Designing a nanobody against a thiamine pyrophosphate enzyme domain

The target is a bacterial protein containing the N-terminal TPP-binding domain of a thiamine pyrophosphate enzyme.

Target sequence: MRADTTLATSVGLYAELRRQGYDFFIGVPCSGLKPFLRDLEADAPHPFIPAPREDVALALAAGAAMGGRKPVVYLQSSGLGHLVNPITSLLQPYGMNVHLLISLRTEPFEHHQMGKVAVPLLELLRYDDYTLVRDPKCDA

The binder is a 116-residue nanobody, with this starting sequence: QVQLQESGGGLVQAGGSLRLSCVASGRTFYGRRRVWFRQAPGKERKFVAAIRTLTTEYAESVKGRFTISRDNAKNTVHLQMNSLKPEDTAVYYCHSSNGTGGADYWGKGTQVTVSS

Predicted structure:
Amino acid sequence: MRADTTLATSVGLYAELRRQGYDFFIGVPCSGLKPFLRDLEADAPHPFIPAPREDVALALAAGAAMGGRKPVVYLQSSGLGHLVNPITSLLQPYGMNVHLLISLRTEPFEHHQMGKVAVPLLELLRYDDYTLVRDPKCDA
Amino acid sequence: QVQLQESGGGLVQAGGSLRLSCVASGRTFYGRRRVWFRQAPGKERKFVAAIRTLTTEYAESVKGRFTISRDNAKNTVHLQMNSLKPEDTAVYYCHSSNGTGGADYWGKGTQVTVSS
Repeated sequence: MRADTTLATSVGLYAELRRQGYDFFIGVPCSGLKPFLRDLEADAPHPFIPAPREDVALALAAGAAMGGRKPVVYLQSSGLGHLVNPITSLLQPYGMNVHLLISLRTEPFEHHQMGKVAVPLLELLRYDDYTLVRDPKCDA
Repeated sequence: QVQLQESGGGLVQAGGSLRLSCVASGRTFYGRRRVWFRQAPGKERKFVAAIRTLTTEYAESVKGRFTISRDNAKNTVHLQMNSLKPEDTAVYYCHSSNGTGGADYWGKGTQVTVSS
């Protein structure tokens, strides 16, 4: 199957995810997701839960999914490496649905390699529950 | 068991419209990639359109004429086909990936016939 390399553009991302029923948001904050994060923080009925690392975020999201929530984990693409084990050893064996909102970062120069690898890595893992977000920079 | 069931096919004149639906049962496919393929007699199956949570993708031959959408509450994906042409005649198949890494899921297909 073809990997989807189409990048989402960012206005109204939070509102659209909420409209689709996503109701648990956790991740590692990144300046490339700033409009999304502002909208998330402004929605007082829903908790804003920043995580210290992407694997912690994914584990908590998996717990939320077991509790009946529809989770989104947000991260920049450089954090995808932390997710390999929990994707292959937790989400996939147990059929858990966790949506990954990924700020695709290819700048500055030191991020070029992970920016190139992110989609091939998701293809290799056979994980397709994600959205790539256009992000010219993430200055975390 | 996971099953995908297509509906909405039929016979239509060129320039007409049809709306296909694909209902999934047995599990929820939410943000995972849902795809329409089509296969004309004697030809290989070809990509038509795909949808994820926030993005869509179309084969060049259908851009501007077809729109993929979904209803997560009903675990259903739709394909709105407008300005149909005889070359759109095919069996249309719904496809979803298997979240456990196993074999993908395919529907049985629905026939679309566009008369000139």

The site is mostly loops, bordered by helices and strands. It includes the target's N-terminus, a patch around Leu13, Gln20, Tyr22 and His99, and a charged stretch from Glu123 to Asp129. Numbering runs sequentially along each chain, without an antibody scheme. All structures and binding effects here are model predictions, and experiments might show otherwise. Each round mutates the best design so far, called the reference, and is judged against it.

Does the R33Y/T53R variant hold onto the target as well as the starting design? No, it is predicted to hold on far less well. Originally, Arg33 in CDR1 hydrogen-bonds to the target's Arg2 backbone and lies against Asp128, while Thr53 in CDR2 hydrogen-bonds to the target's Gln20, Tyr22 and His99. The variant cannot be placed reliably. Arginine may be too long for the threonine's niche, but either mutation could be responsible.

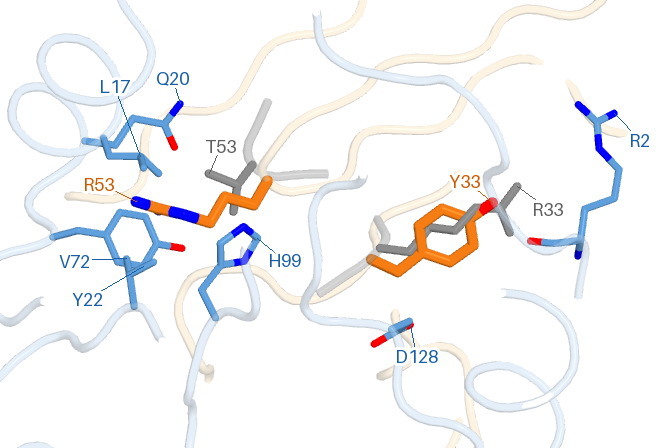
R33Y/T53R near target Arg2, Gln20, Tyr22, His99 and Asp128, with old side chains gray, new ones orange and target residues blue. Throughout, dashed lines are the polar contacts of just the one model drawn; the text follows the consensus of the predictions, so the two can differ.

Should R27Y/D104H go forward into affinity maturation? No, the model suggests it severely undermines binding. Arg27 in CDR1 only grazes the target's Gly95, whereas Asp104 in CDR3 forms a salt bridge with the target's Arg126. No dependable pose emerges for the variant. Histidine cannot supply the negative charge, which makes the lost bridge a plausible cause, though an untested one.

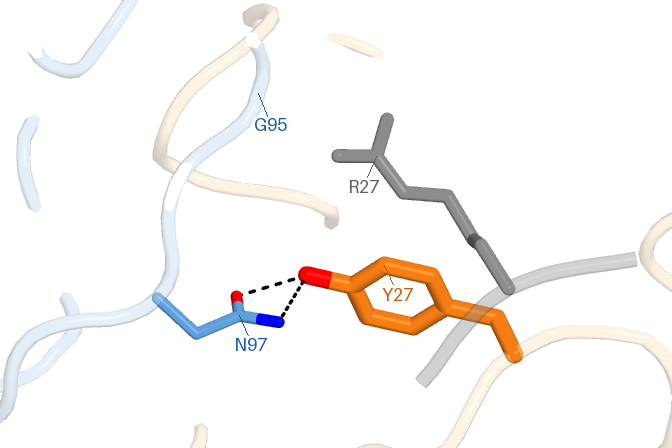
R27Y beside target Gly95 and Asn97.

Does Y30D/G31N disrupt association with the target? Yes, predicted association is weaker. In CDR1, Tyr30 rests against the target's Lys70, but Asp30 hardly reaches it despite the opposite charge. Gly31 lies lightly against target residues including Tyr22 and His99, and Asn31 keeps no stable contact. Replacing glycine may alter how the loop bends, though the two effects cannot be separated.

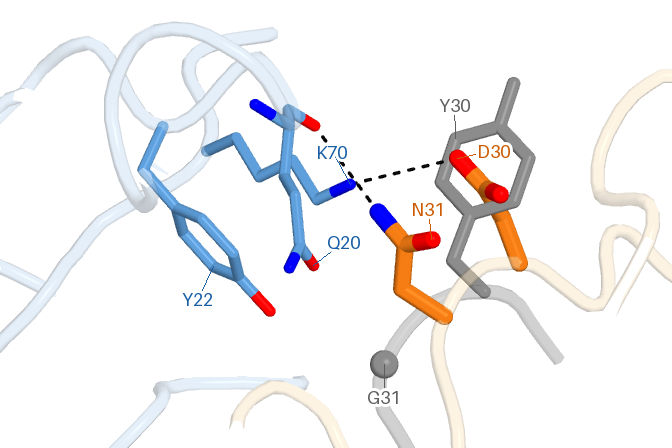
Y30D/G31N with target Gln20, Tyr22 and Lys70.

Does the L54V/S97R variant keep its hold on the target? Yes, and its predicted hold is better. In CDR2, Leu54 contacts the target's Glu16, Leu17 and Thr131; the shorter Val54 keeps Thr131 and settles against Leu13. In CDR3, position 97 trades serine's hydrogen bond to the target's Asp128 for a salt bridge with Glu123, although the arginine also nears the positive Arg126. A snugger nonpolar fit, the new charge pair or both could explain the gain. This variant becomes the reference.

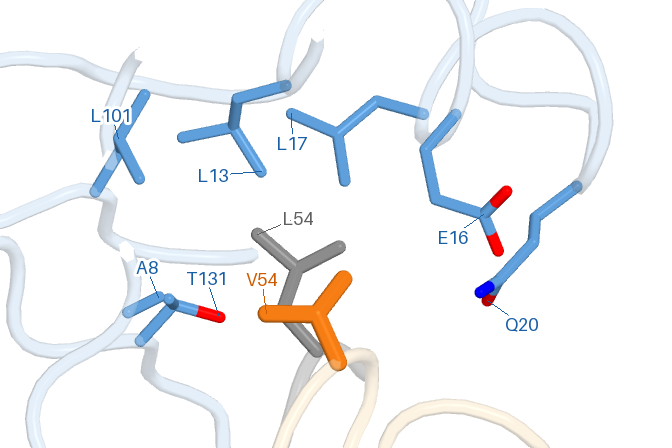
L54V among target Leu13, Glu16, Leu17 and Thr131.

Is G31R/R52F worth taking forward? No, it seems to undermine binding in the model. Arg52 in CDR2 hydrogen-bonds to the target's Tyr130 and the backbone of Asp128. Phenylalanine cannot make those bonds and lies against the target's Ala3 and Asp4 instead. Arg31 leans on the target's Tyr22, and the binder's Arg33 gains a salt bridge with Asp128, but these apparently do not compensate. Either mutation may contribute to the loss.

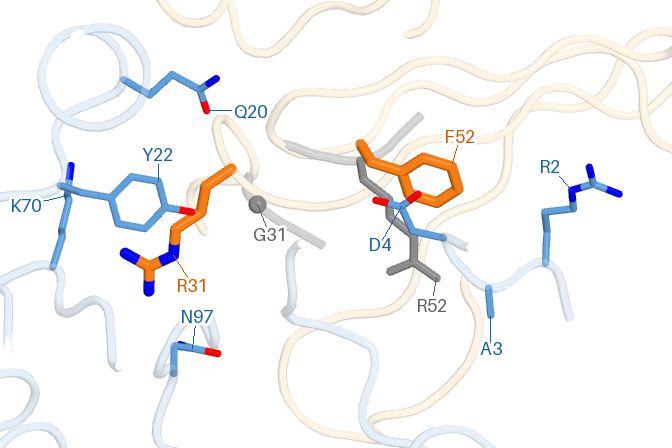
G31R/R52F with target Ala3, Asp4 and Tyr22.

Does T55W/D104Y interfere with association? Yes, the predicted disruption is severe. In the reference, Thr55 in CDR2 fits against the target's Thr6 and Ala8, and Asp104 pairs with the target's Arg126. The variant's position on the target is uncertain. Tryptophan might crowd the first spot and tyrosine removes the charge at the second. Both replacements of Asp104 accompany large losses, though neither comes alone.

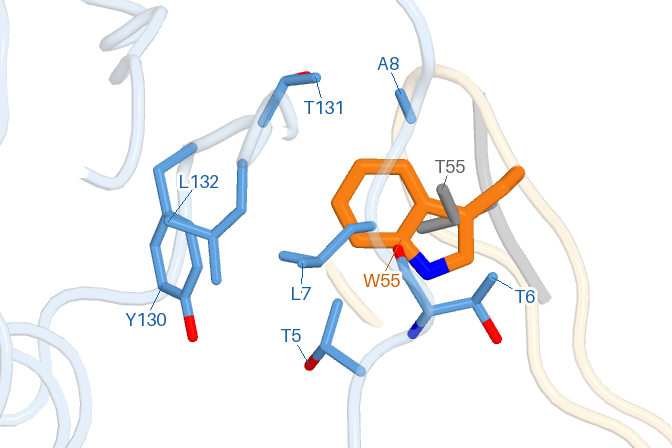
T55W near target Thr6, Ala8 and Tyr130.

Does the E57I variant hold on as well as the reference? Yes, about as well, by prediction. Glu57 in CDR2 only brushes the target's Thr5 and Thr6, while Ile57 rests against Asp4. Elsewhere, the binder's Arg33 gains a salt bridge with the target's Asp128 and its Arg32 loses contact with Asp129. The changes appear to balance, and the reference stays.

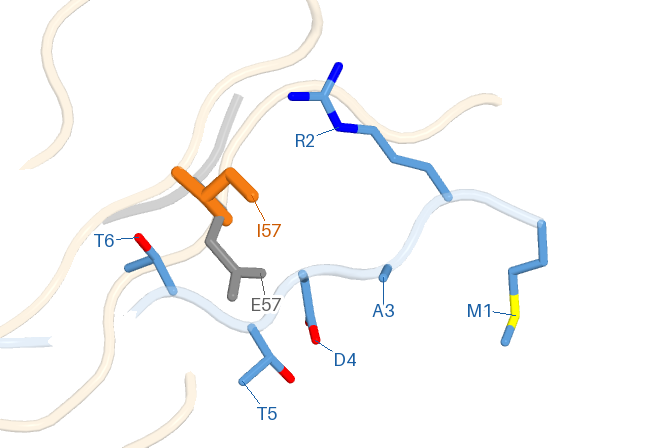
E57I beside target Asp4, Thr5 and Thr6.

Should F29R be included in affinity maturation? It is optional, since modelled binding seems unaffected. Phe29 in CDR1 makes only glancing contact with the target's Asn97, and Arg29 hydrogen-bonds to the backbone of Gly95. An exposed hydrogen bond often gains little over bonding to water, which may apply here. The reference keeps phenylalanine.

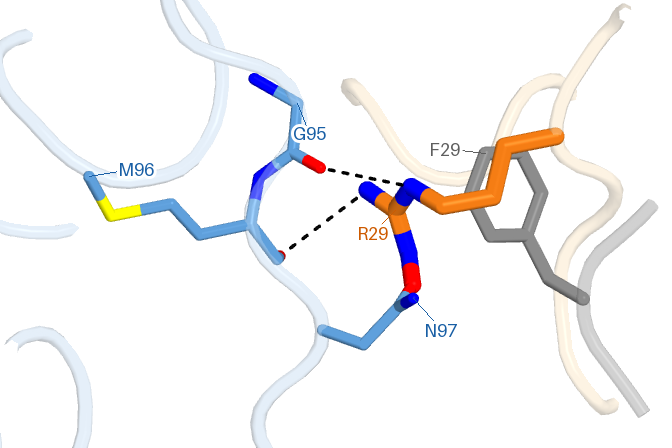
F29R with target Gly95, Met96 and Asn97.

Does G31L/V54Q disturb the association? Yes, it is predicted to weaken it. Neither new side chain finds a lasting partner, so Gly31's light contacts and Val54's fit against the target's Leu13 and Thr131 disappear. The binder shifts, bringing its Phe29 onto the target's Tyr22 and Lys70 but breaking the hydrogen bonds from its Arg52 to Tyr130 and its Thr53 to Gln20. Polar glutamine may suit the leucine patch poorly, though G31L could also drive the shift.

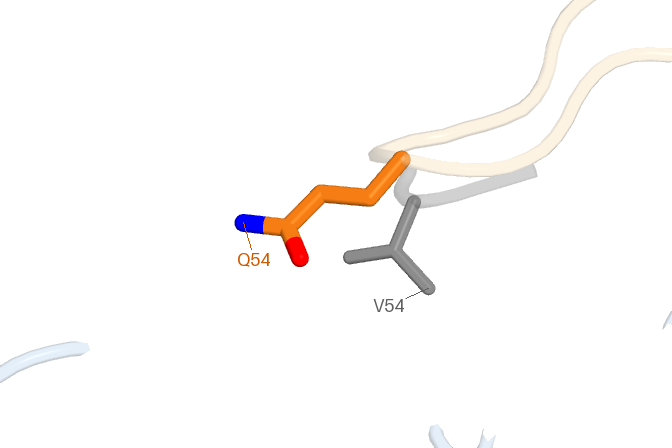
V54Q, with no target residue close enough to be drawn.

Does the R33K/G101R variant grip the target as well as before? Yes, the predicted grip is much the same. Lys33 lies against the target's Asp128 as arginine does, preserving the positive charge beside an acid. In CDR3, Gly101 skims the target's Gln92 and Arg126, and Arg101 skims only Gln92. With so little changed at the interface, a tie is understandable, and neither mutation is kept.

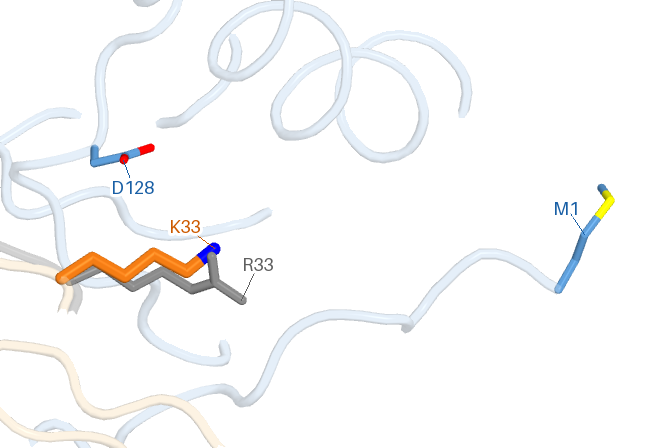
R33K near target Met1 and Asp128.

Does R32A belong in the next design? It is optional, as computed binding hardly changes. Arg32 in CDR1 forms a salt bridge with the target's Asp128 and lies against Asp129, while alanine scarcely reaches either. The binder's Arg97 gains contact with the target's Arg126, and its Val54 loses Thr131. The bridge from position 32 evidently brings little net benefit. The reference is unchanged.

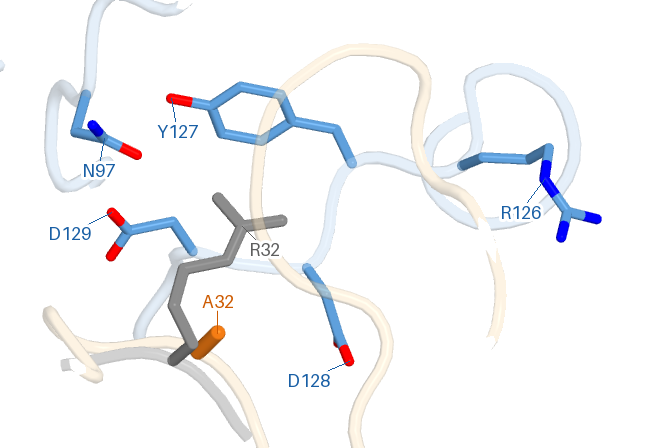
R32A beside target Asp128 and Asp129.

Does T53D disrupt association? Yes, and the predicted loss is large. Asp53 keeps threonine's backbone hydrogen bond to the target's Gln20, sits closer against that residue and adds a hydrogen bond to Tyr22, so the contacts alone do not explain the result. One possibility is that this niche accommodates charge badly, because a charged group is costly to strip of water. That would also fit the earlier variant containing T53R.

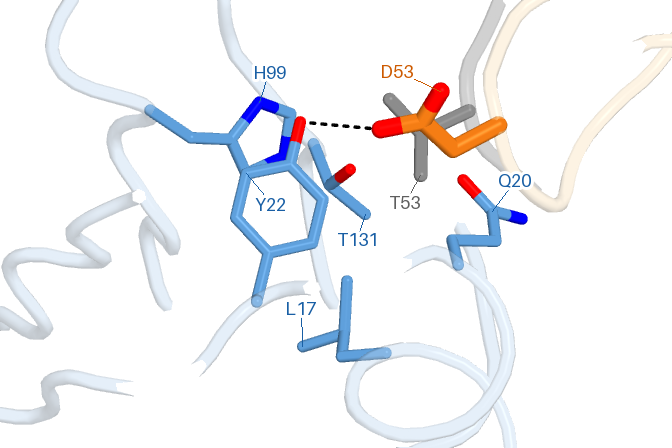
T53D among target Leu17, Gln20, Tyr22 and His99.

Does the G31V/R32K variant hold on as well as the reference? Yes, the prediction is roughly level. Val31 has no persistent target contact. Lys32 moves the salt bridge from the target's Asp128 to Asp129 and touches Asn97, while the binder's Arg97 takes up a bridge with Asp128. Glycine at 31 is therefore not indispensable, at least in this pairing. Neither mutation is carried forward.

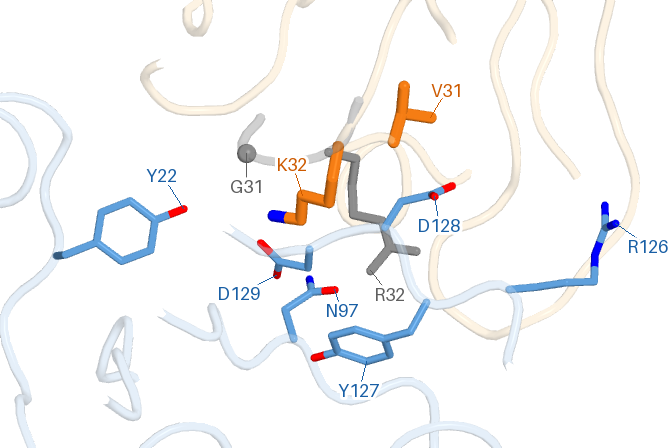
G31V/R32K with target Tyr22, Asn97, Asp128 and Asp129.

Should G31L/R32Y go forward? No, it appears to reduce modelled binding. Leu31 again finds no steady partner, and Tyr32 lies against the target's Asp129 without the bridge to Asp128. New contacts from the binder's Arg97 and Thr100 do not rescue it. Since alanine also gives up that bridge without penalty, bulk at position 31 or 32 is the likelier problem.

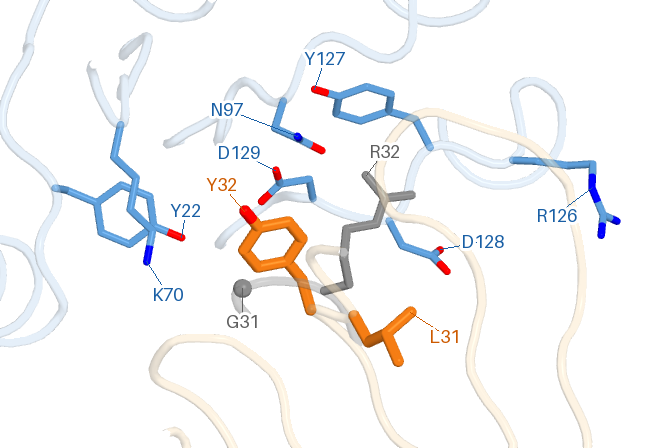
G31L/R32Y near target Tyr22, Asn97, Asp128 and Asp129.

Does R32N disrupt the binder's association with the target? No, association is predicted to improve. Asn32 leaves the target's Asp128 and Asp129 and hydrogen-bonds to Asn97, even as the binder's Arg33 comes near the like-charged Arg2 of the target. This mutation comes alone, so the gain belongs to it. Because alanine only ties, the benefit probably comes from a short, well-placed amide rather than simply from removing arginine. The variant becomes the reference.

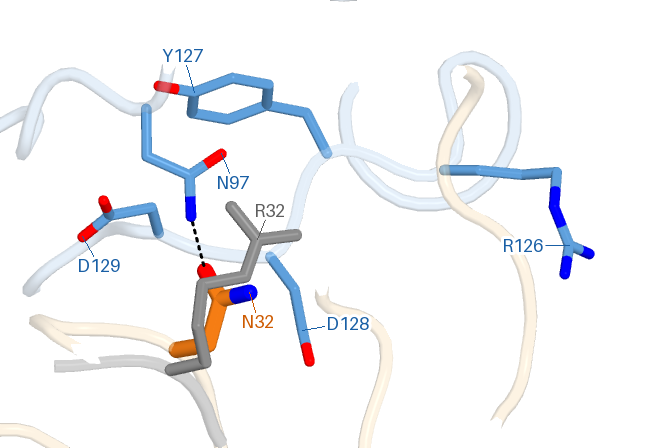
R32N with target Asn97, Asp128 and Asp129.

Does the Y30D/T100S variant hold on as well as this reference? Yes, and better still, according to the model. Asp30 keeps tyrosine's contact with the target's Lys70 and adds a salt bridge. In CDR3, Thr100 rests on the target's Pro93, whereas Ser100 only brushes Gln92 and Gly95. The binder's Phe29 also gains contact with the target's Met96, and its Thr53 engages Tyr22 and His99. Y30D forms no such bridge when paired with G31N, so its value may depend on the surrounding loop, and T100S may share the credit. Both enter the reference.

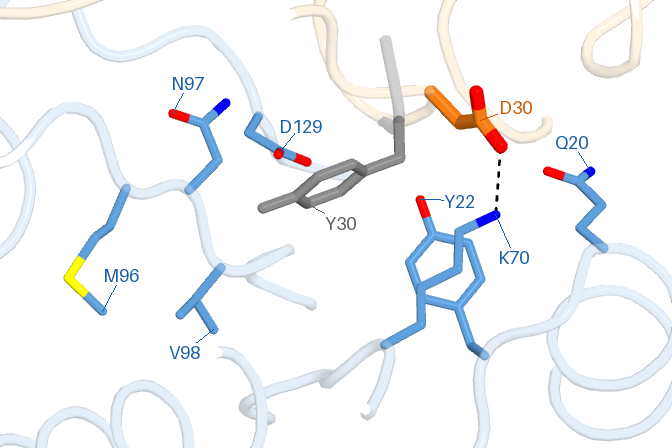
Y30D near target Tyr22, Lys70 and Met96.

Should T53V go into affinity maturation? It is optional, with predicted binding about the same. Valine has threonine's shape without the hydroxyl. It keeps the backbone hydrogen bond to the target's Gln20 and the contacts with Tyr22 and His99, but loses the hydrogen bonds to His99 and Thr131. Some CDR1 contacts also lapse, while the binder's Val54 regains Thr131. Compact, uncharged shape seems to matter more here than the hydroxyl. The reference keeps threonine.

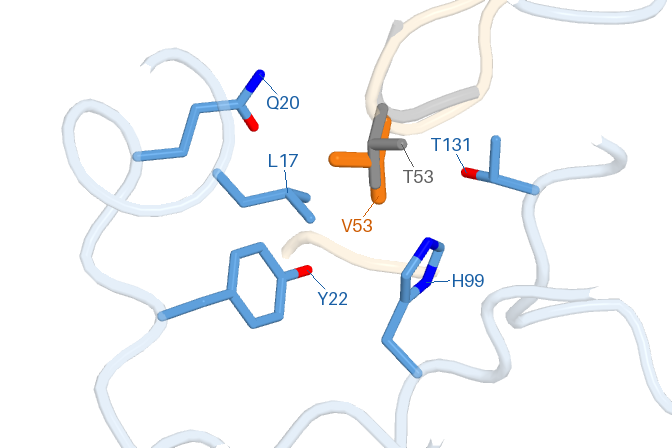
T53V among target Gln20, Tyr22, His99 and Thr131.

The best design overall carries Y30D/R32N/L54V/S97R/T100S. It is predicted to bind far better than the starting design, with a confidently modelled interface.

Final sequence: QVQLQESGGGLVQAGGSLRLSCVASGRTFDGNRRVWFRQAPGKERKFVAAIRTVTTEYAESVKGRFTISRDNAKNTVHLQMNSLKPEDTAVYYCHSRNGSGGADYWGKGTQVTVSS

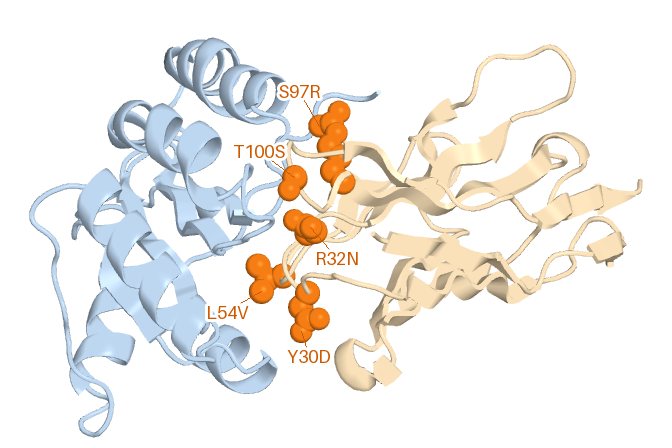
The final complex, with the target pale blue, the binder pale orange and side chains that differ from the start as orange spheres.

In CDR2, the predictions favor a compact, uncharged threonine or valine at 53 against the target's Gln20, Tyr22 and His99. The best design flanks it with Arg52 hydrogen-bonding to the target's Asp128 backbone and Tyr130, a small nonpolar Val54 on Leu13, and Thr55 on Thr6 and Ala8. In CDR3, they favor complementary charges, with Arg97 facing the target's Glu123 and Asp128 and Asp104 facing Arg126. In CDR1, they favor asparagine at 32 for the target's Asn97 and, in this loop setting, aspartate at 30 for Lys70. Positions 29 and 57 tolerate the changes tried.

The clearest thing to avoid is aspartate at 53. On the weaker evidence of paired mutations, the predictions also discourage arginine there, large side chains at 31, glutamine at 54, aromatics at 52 or 55, and loss of the acid at 104.